A nanobody against an archaeal Roadblock/LAMTOR2 domain

A lysine stands on a loop at one edge of this site, offering both a positive charge and a long hydrocarbon stem. It belongs to our target, an archaeal Roadblock/LAMTOR2 domain-containing protein, and lies near a second loop and a helical face of mostly small residues. Every structure and outcome here is a computer prediction, with no experimental measurement behind it.

Target sequence: MAVAVEALRKLLHDFNARTGSKMSAIVSRSGVPVAWVLPDDAQVDNFATMAATLLGALEVIYATMKANPPTHVTVESEGGILSVREVTGKMFFVAMAERRSPALVRAIDEVIAKAKGLTS

Starting nanobody: QVQLVESGGGSVQAGGSLRLSCAASGSVSSLLTFGWFRQAPGKEREGVAALVRIIGTTYYADSVKGRFTVSLDNAKNTVYLQMNSLKPEDTALYYCAAVRPFLGFRLDPDDWLYWGQGTQVTVSA

Predicted structure:
């Protein structure tokens, strides 16, 4: 099985341009960045680790409430909208956009669908 | 760059005890989750126990719960697996593993990145 890393990077670059996002990435649940477009590439390992840790923590919270883990995470702040979405059981998409909008949601849905096709 | 070296394996009779050690070196400060896995001949590697450094939480496979205890000595960067009430079905090659993120309570080997070479545990009837 091969991961099309360059195709994924192009997908993320186009996503950032379309949505005004500061950053986006596809990351494994083990915290390994698969593809990314970030303002500072030196931060990618820490970003990937913390994003995977966020999902791990949410799984524990939901398990405590006897609920299934979330597949969609949205965090709103003055600094933007952080979105985390499952791509597969082993990989997720994360992005930081300036504003919530219906166009952002549609762009994320398109990225997820295309990333699934590229990560067979 | 992370290196994990297991020790403490050996042979013991059923009902006995062993303590495994895993010395971690290199860029270990970034690692949040440490674990033990095992593989019996002809079987897939399976999770045994894990410890989450920041919150100190431990978790276990059902088959070892109550018998095995995982712990961490931060001063020595050494993870231990205390194995009590050993059974013949505990016979396996035991691996130490680590990964940077907190994985929740996952024990799927595919989610772990750093691995030791393994230490053999043999439990005779």
């Amino acid at each position: 099985m091969a991961v099309a890393v360059e195709a994924l990077r192009k997908l993320l670059h186009d996503f950032n341009a379309r949505t005004g996002s500061k950053m986006s990435a596809i990351v494994s649940r083990s915290g390994v960045p698969v593809a990314w477009v970030l303002p500072d590439d030196a931060q990618v390992d820490n970003f990937a680790t913390m994003a995977a840790t966020l999902l791990g923590a949410l799984e524990v919270i939901y398990a405590t409430m006897k609920a299934n883990p979330p597949t969609h995470v949205t965090v709103e702040s003055e600094g933007g909208i952080l979105s985390v979405r499952e791509v597969t059981g082993k990989m997720f998409f994360v992005a930081m956009a300036e504003r919530r909008s219906p166009a952002l949601v549609r762009a994320i849905d398109e990225v997820i669908a295309k990333a699934k096709g590229l990560t067979s | 760059q992370v290196q994990l070296v297991e020790s403490g394996g050996g042979s013991v009779q059923a009902g006995g005890s062993l303590r495994l050690s895993c010395a971690a070196s290199g860029s270990v400060s970034s690692l949040l989750t440490f674990g033990w896995f095992r593989q019996a001949p002809g079987k897939e590697r399976e999770g045994v126990a894990a410890l989450v450094r920041i919150i100190g939480t431990t978790y276990y496979a059902d088959s070892v719960k109550g018998r095995f205890t995982v712990s961490l000595d931060n001063a020595k960067n050494t993870v231990y697996l205390q194995m009590n009430s050993l059974k013949p079905e505990d016979t396996a090659l035991y691996y130490c593993a680590a990964v940077r993120p907190f994985l929740g309570f996952r024990l799927d080997p595919d989610d772990w990145l750093y691995w030791g070479q393994g230490t053999q545990v043999t439990v005779s009837a």

Numbering runs sequentially along each chain, without an antibody scheme. The lysine is target K90, the second loop spans R29 to V32, and the helical part of the site runs from D45 to A63. The nanobody engages mainly through CDR3, at positions 99 to 113. Every swap is in the nanobody, and each mutant is built from and compared with the running best, initially the starting design.

We begin with F102I+G104P+W112F. F102 lies against target T53, G56, A57 and V60, with a backbone hydrogen bond to T53. G104 grazes G56 and V60, and W112 has no lasting contact. The mutant is predicted to bind more tightly and becomes the running best. I102 keeps T53 and G56, P104 covers G56, E59 and V60, and F112 brushes S30. Nanobody L103 also gains target R29, and F105 gains A63. The swaps arrive together, so this comparison cannot divide the credit.

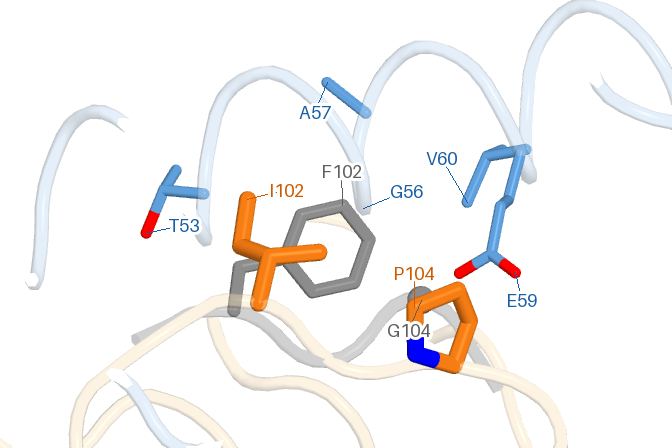
F102I and G104P beside target T53, G56, A57, E59 and V60, with old side chains gray, new ones orange and target residues blue. Throughout, dashed lines are the polar contacts of just the one model drawn; only those that persist from model to model count as bonds in the text.

P104G restores the glycine, removing the ring that rests on target G56, E59 and V60. Predicted binding is much weaker, and no reliable placement of the nanobody emerges. Proline therefore matters in this background, probably by stiffening the loop and covering helix surface that G56, lacking a side chain, leaves open.

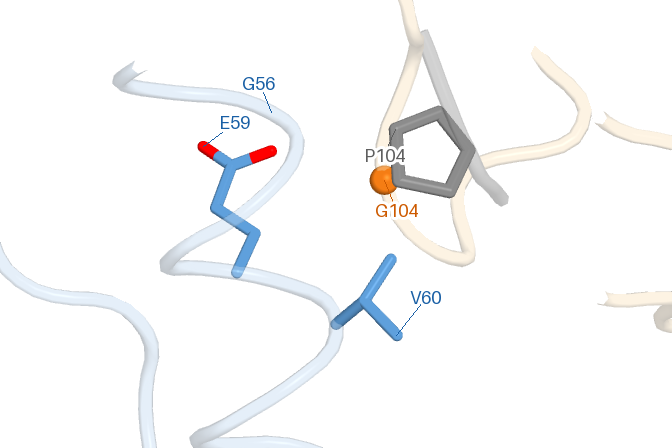
P104G beside target G56, E59 and V60.

D111F replaces an aspartate that forms a salt bridge with target K90 and a backbone hydrogen bond with S30. The swap is predicted to strengthen binding and is carried forward. F111 keeps the hydrogen bond and leans on R29 and K90, while nanobody D110 picks up a salt bridge to K90 and L113 loses target V32. The ring probably covers the hydrocarbon stems of the basic residues while neighboring acids satisfy the lysine's charge.

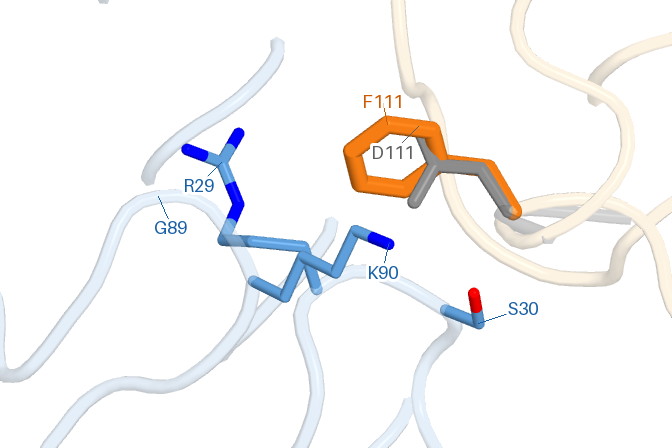
D111F beside target R29, S30, G89 and K90.

I102Y alters the residue sitting on target T53 and G56. This mutant is predicted to bind more weakly. Tyrosine reaches A57 and V60 as well, and F105 gains V60, but nanobody I55 loses V60 and P101 loses T53. The larger ring may displace its neighbors: touching more of the target need not improve the fit.

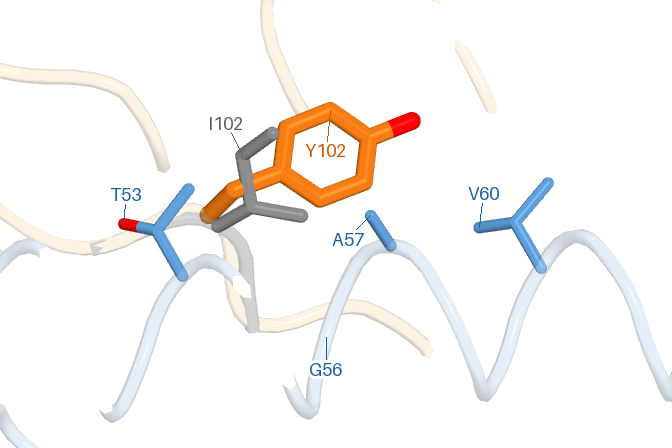
I102Y beside target T53, G56, A57 and V60.

D110E lengthens an acid paired with target K90. It is predicted to be tolerated, without gain, so aspartate stays. E110 holds the salt bridge and lies along the lysine, but nanobody D108 loses its own bridge, and the effects may cancel.

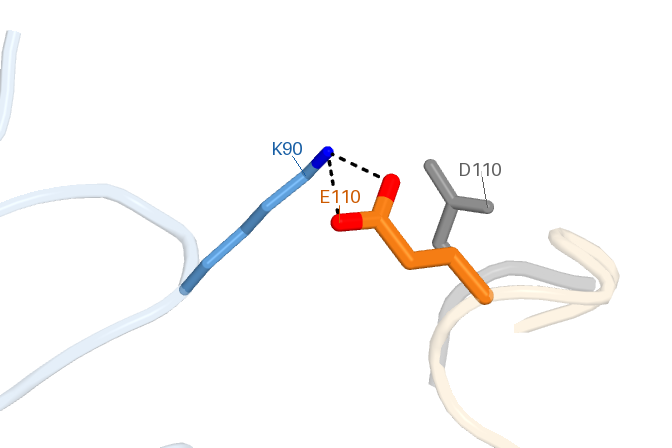
D110E beside target K90.

In CDR2, I55L reshapes a side chain touching target V60. Predicted binding is essentially unchanged, and we keep isoleucine. Leucine meets the same valine, suggesting that either branching pattern suits this nonpolar contact.

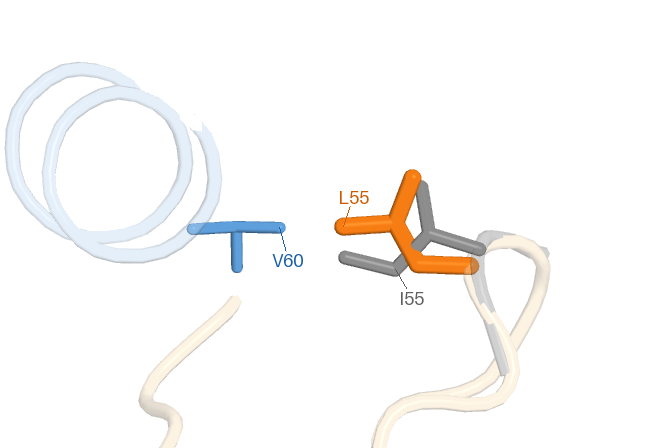
I55L beside target V60.

F111K replaces the ring lying against target R29 and K90. The swap is predicted to be severely damaging. The backbone hydrogen bond to S30 survives, but the side-chain packing disappears, as does the bridge from nanobody D108 to K90. A positive charge beside two basic residues probably adds repulsion to the loss of the ring.

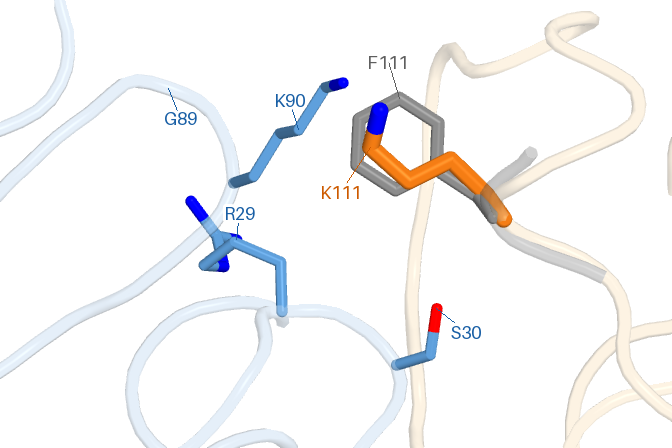
F111K beside target R29, S30, G89 and K90.

Next comes P101S+D110E+L113S. P101 nestles among target S30, G31, A52 and T53, D110 pairs with K90, and L113 touches S30. The mutant is predicted to bind far more weakly, and its position on the target is uncertain. Since D110E alone is tolerated, suspicion falls on the serines, which both remove nonpolar surface, but we cannot separate them.

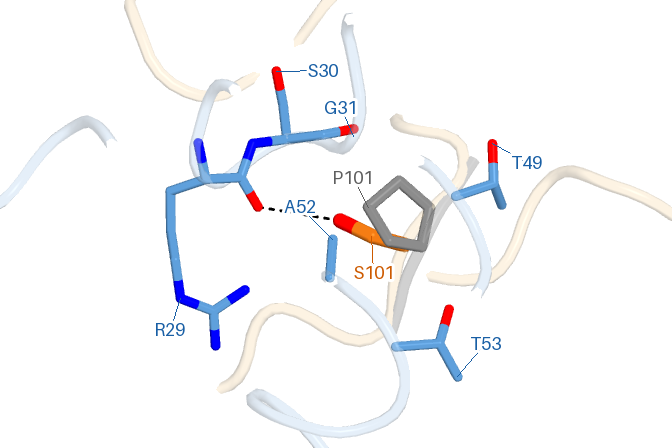
P101S beside target R29, S30, G31, T49, A52 and T53.

P101N+P104Y+D108E changes the same proline, the proline over target G56 and V60, and an acid bridging to K90. The combination is predicted to weaken binding greatly and yields no trustworthy complex. Losing both prolines may loosen the loop, though no single swap can be blamed.

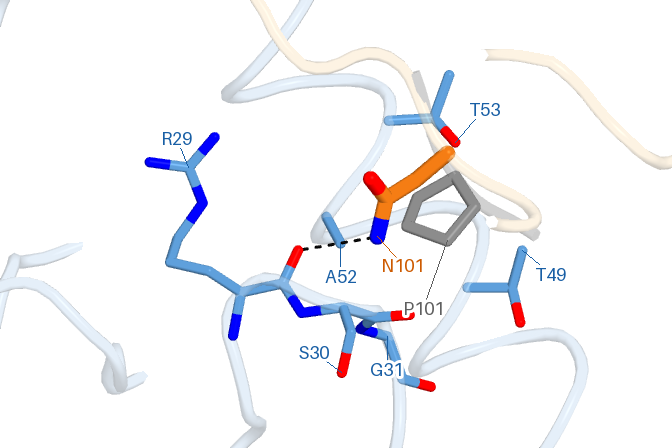
P101N beside target R29, S30, G31, T49, A52 and T53.

F105H exchanges the ring resting on target E59 and A63. Binding is predicted to weaken. Histidine only skims A63, probably because a smaller, more polar ring covers this stretch of helix less well.

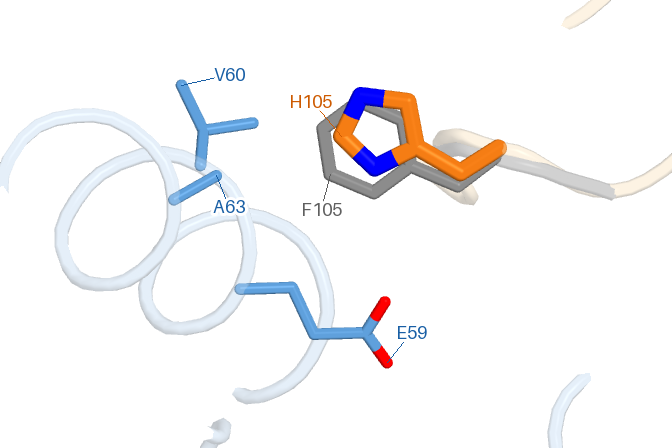
F105H beside target E59, V60 and A63.

L103D+F105I+D110W alters the residues meeting target R29, the E59 and A63 patch, and K90, respectively. The prediction is much weaker binding, with no dependable arrangement of the chains. A nonpolar side chain, an aromatic ring and a salt-bridging acid vanish together, and any of these losses could contribute.

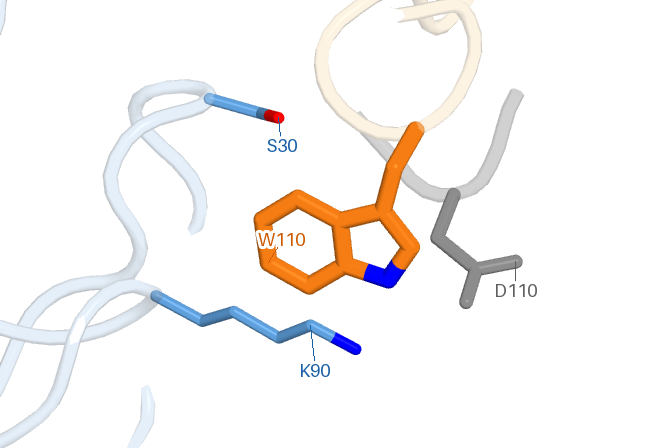
D110W beside target S30 and K90.

In T57F+P104Y+F105L, nanobody T57 barely reaches target V60, P104 covers G56 and V60, and F105 meets E59 and A63. These swaps are predicted to be highly damaging. Y104 lies over E59, V60 and A63, while F57 and L105 find no stable partner. P101 loses target G31, I102 its hydrogen bond to T53, and L103 its contact with R29, although R100 gains T49. The pattern suggests that the whole loop shifts.

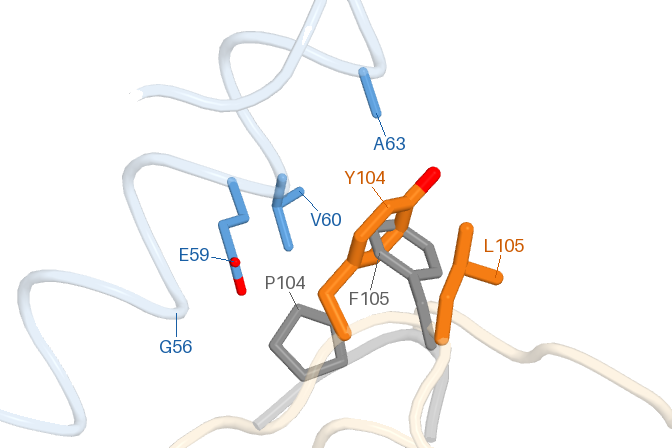
P104Y and F105L beside target G56, E59, V60 and A63.

L113F enlarges a residue touching target S30. The mutant is predicted to bind more weakly. F113 makes no persistent contact, although nanobody R100 gains target T49. The rigid ring may not fit where leucine does.

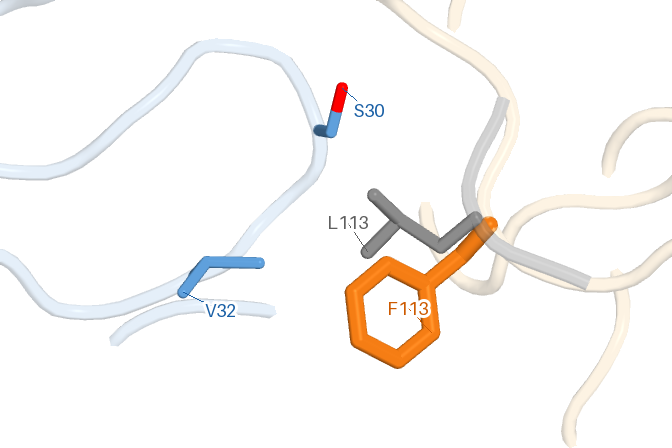
L113F beside target S30 and V32.

L103S shortens the side chain lying against target R29. Predicted binding falls sharply, and the nanobody cannot be placed with confidence. This lone swap suggests that leucine's nonpolar bulk matters, whether by covering the arginine's stem or by supporting the loop.

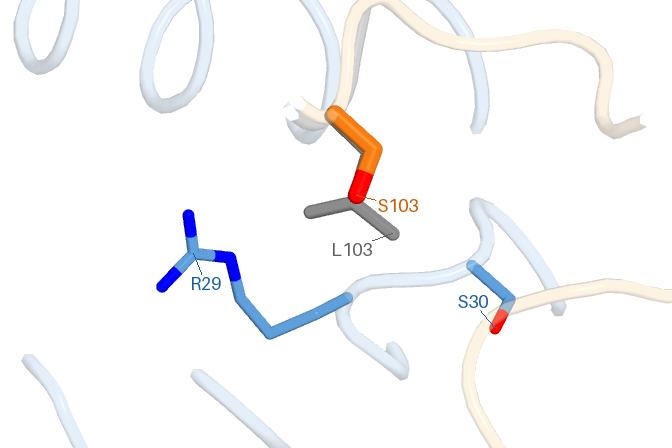
L103S beside target R29 and S30.

In CDR1, L32A trims a leucine that just grazes target T53. The swap is predicted to be advantageous and joins the running best. A32 makes no regular contact itself, but nanobody R100 now hydrogen-bonds to target N46 and rests on T49. The benefit appears indirect, perhaps because CDR3 has more room to settle.

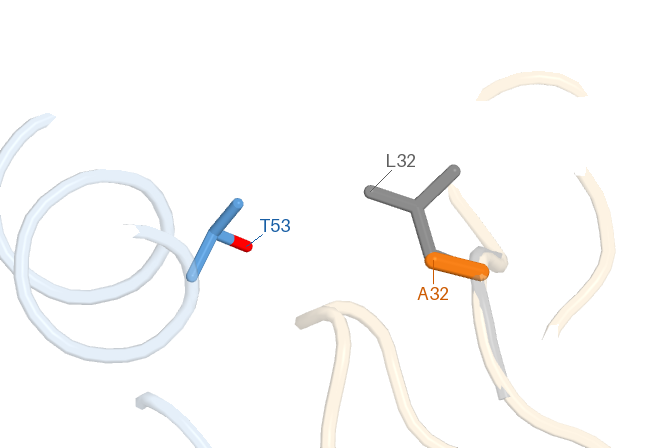
L32A beside target T53.

P101F+D110N+F112Y changes the proline set among target S30, G31, T49, A52 and T53, an acid paired with K90, and a ring brushing S30. The mutant is predicted to bind much more weakly, and no convincing complex forms. Crowding at position 101 and lost charge at 110 are plausible causes, but neither is tested alone.

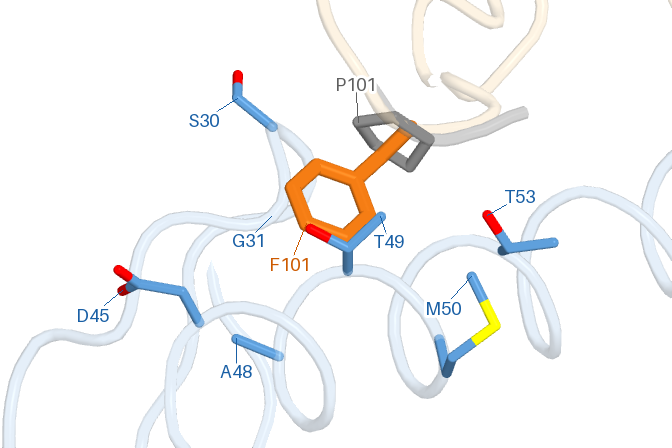
P101F, laid onto the earlier design's pose, beside target S30, G31, D45, A48, T49, M50 and T53.

The best design overall carries L32A+F102I+G104P+D111F+W112F. It is predicted to bind far more tightly than the start, with a confidently modelled interface.

Final nanobody: QVQLVESGGGSVQAGGSLRLSCAASGSVSSLATFGWFRQAPGKEREGVAALVRIIGTTYYADSVKGRFTVSLDNAKNTVYLQMNSLKPEDTALYYCAAVRPILPFRLDPDFFLYWGQGTQVTVSA

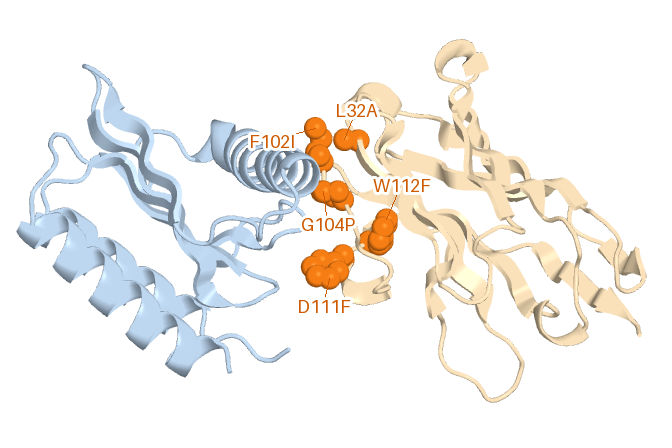
The whole final complex, with the target pale blue, the binder pale orange and side chains that differ from the start as orange spheres.

Along the target helix, the predictions favor a compact, nonpolar CDR3: isoleucine over tyrosine at 102, proline at 104 above G56, and phenylalanine at 105 against E59 and A63. P101 sits between the helix and target S30, and every mutant replacing it fares badly, though always alongside other swaps. Nanobody R100 hydrogen-bonds to target N46 and T49, apparently helped by a small residue at 32, while R106 pairs with target E59. Either isoleucine or leucine serves at 55.

At the target's basic loops, the predictions favor nonpolar cover with acids nearby: L103 against R29, F111 against R29 and K90, L113 against S30, and D108 and D110 bridging to K90. They disfavor lysine at 111, serine at 103, glycine at 104, histidine at 105 and phenylalanine at 113.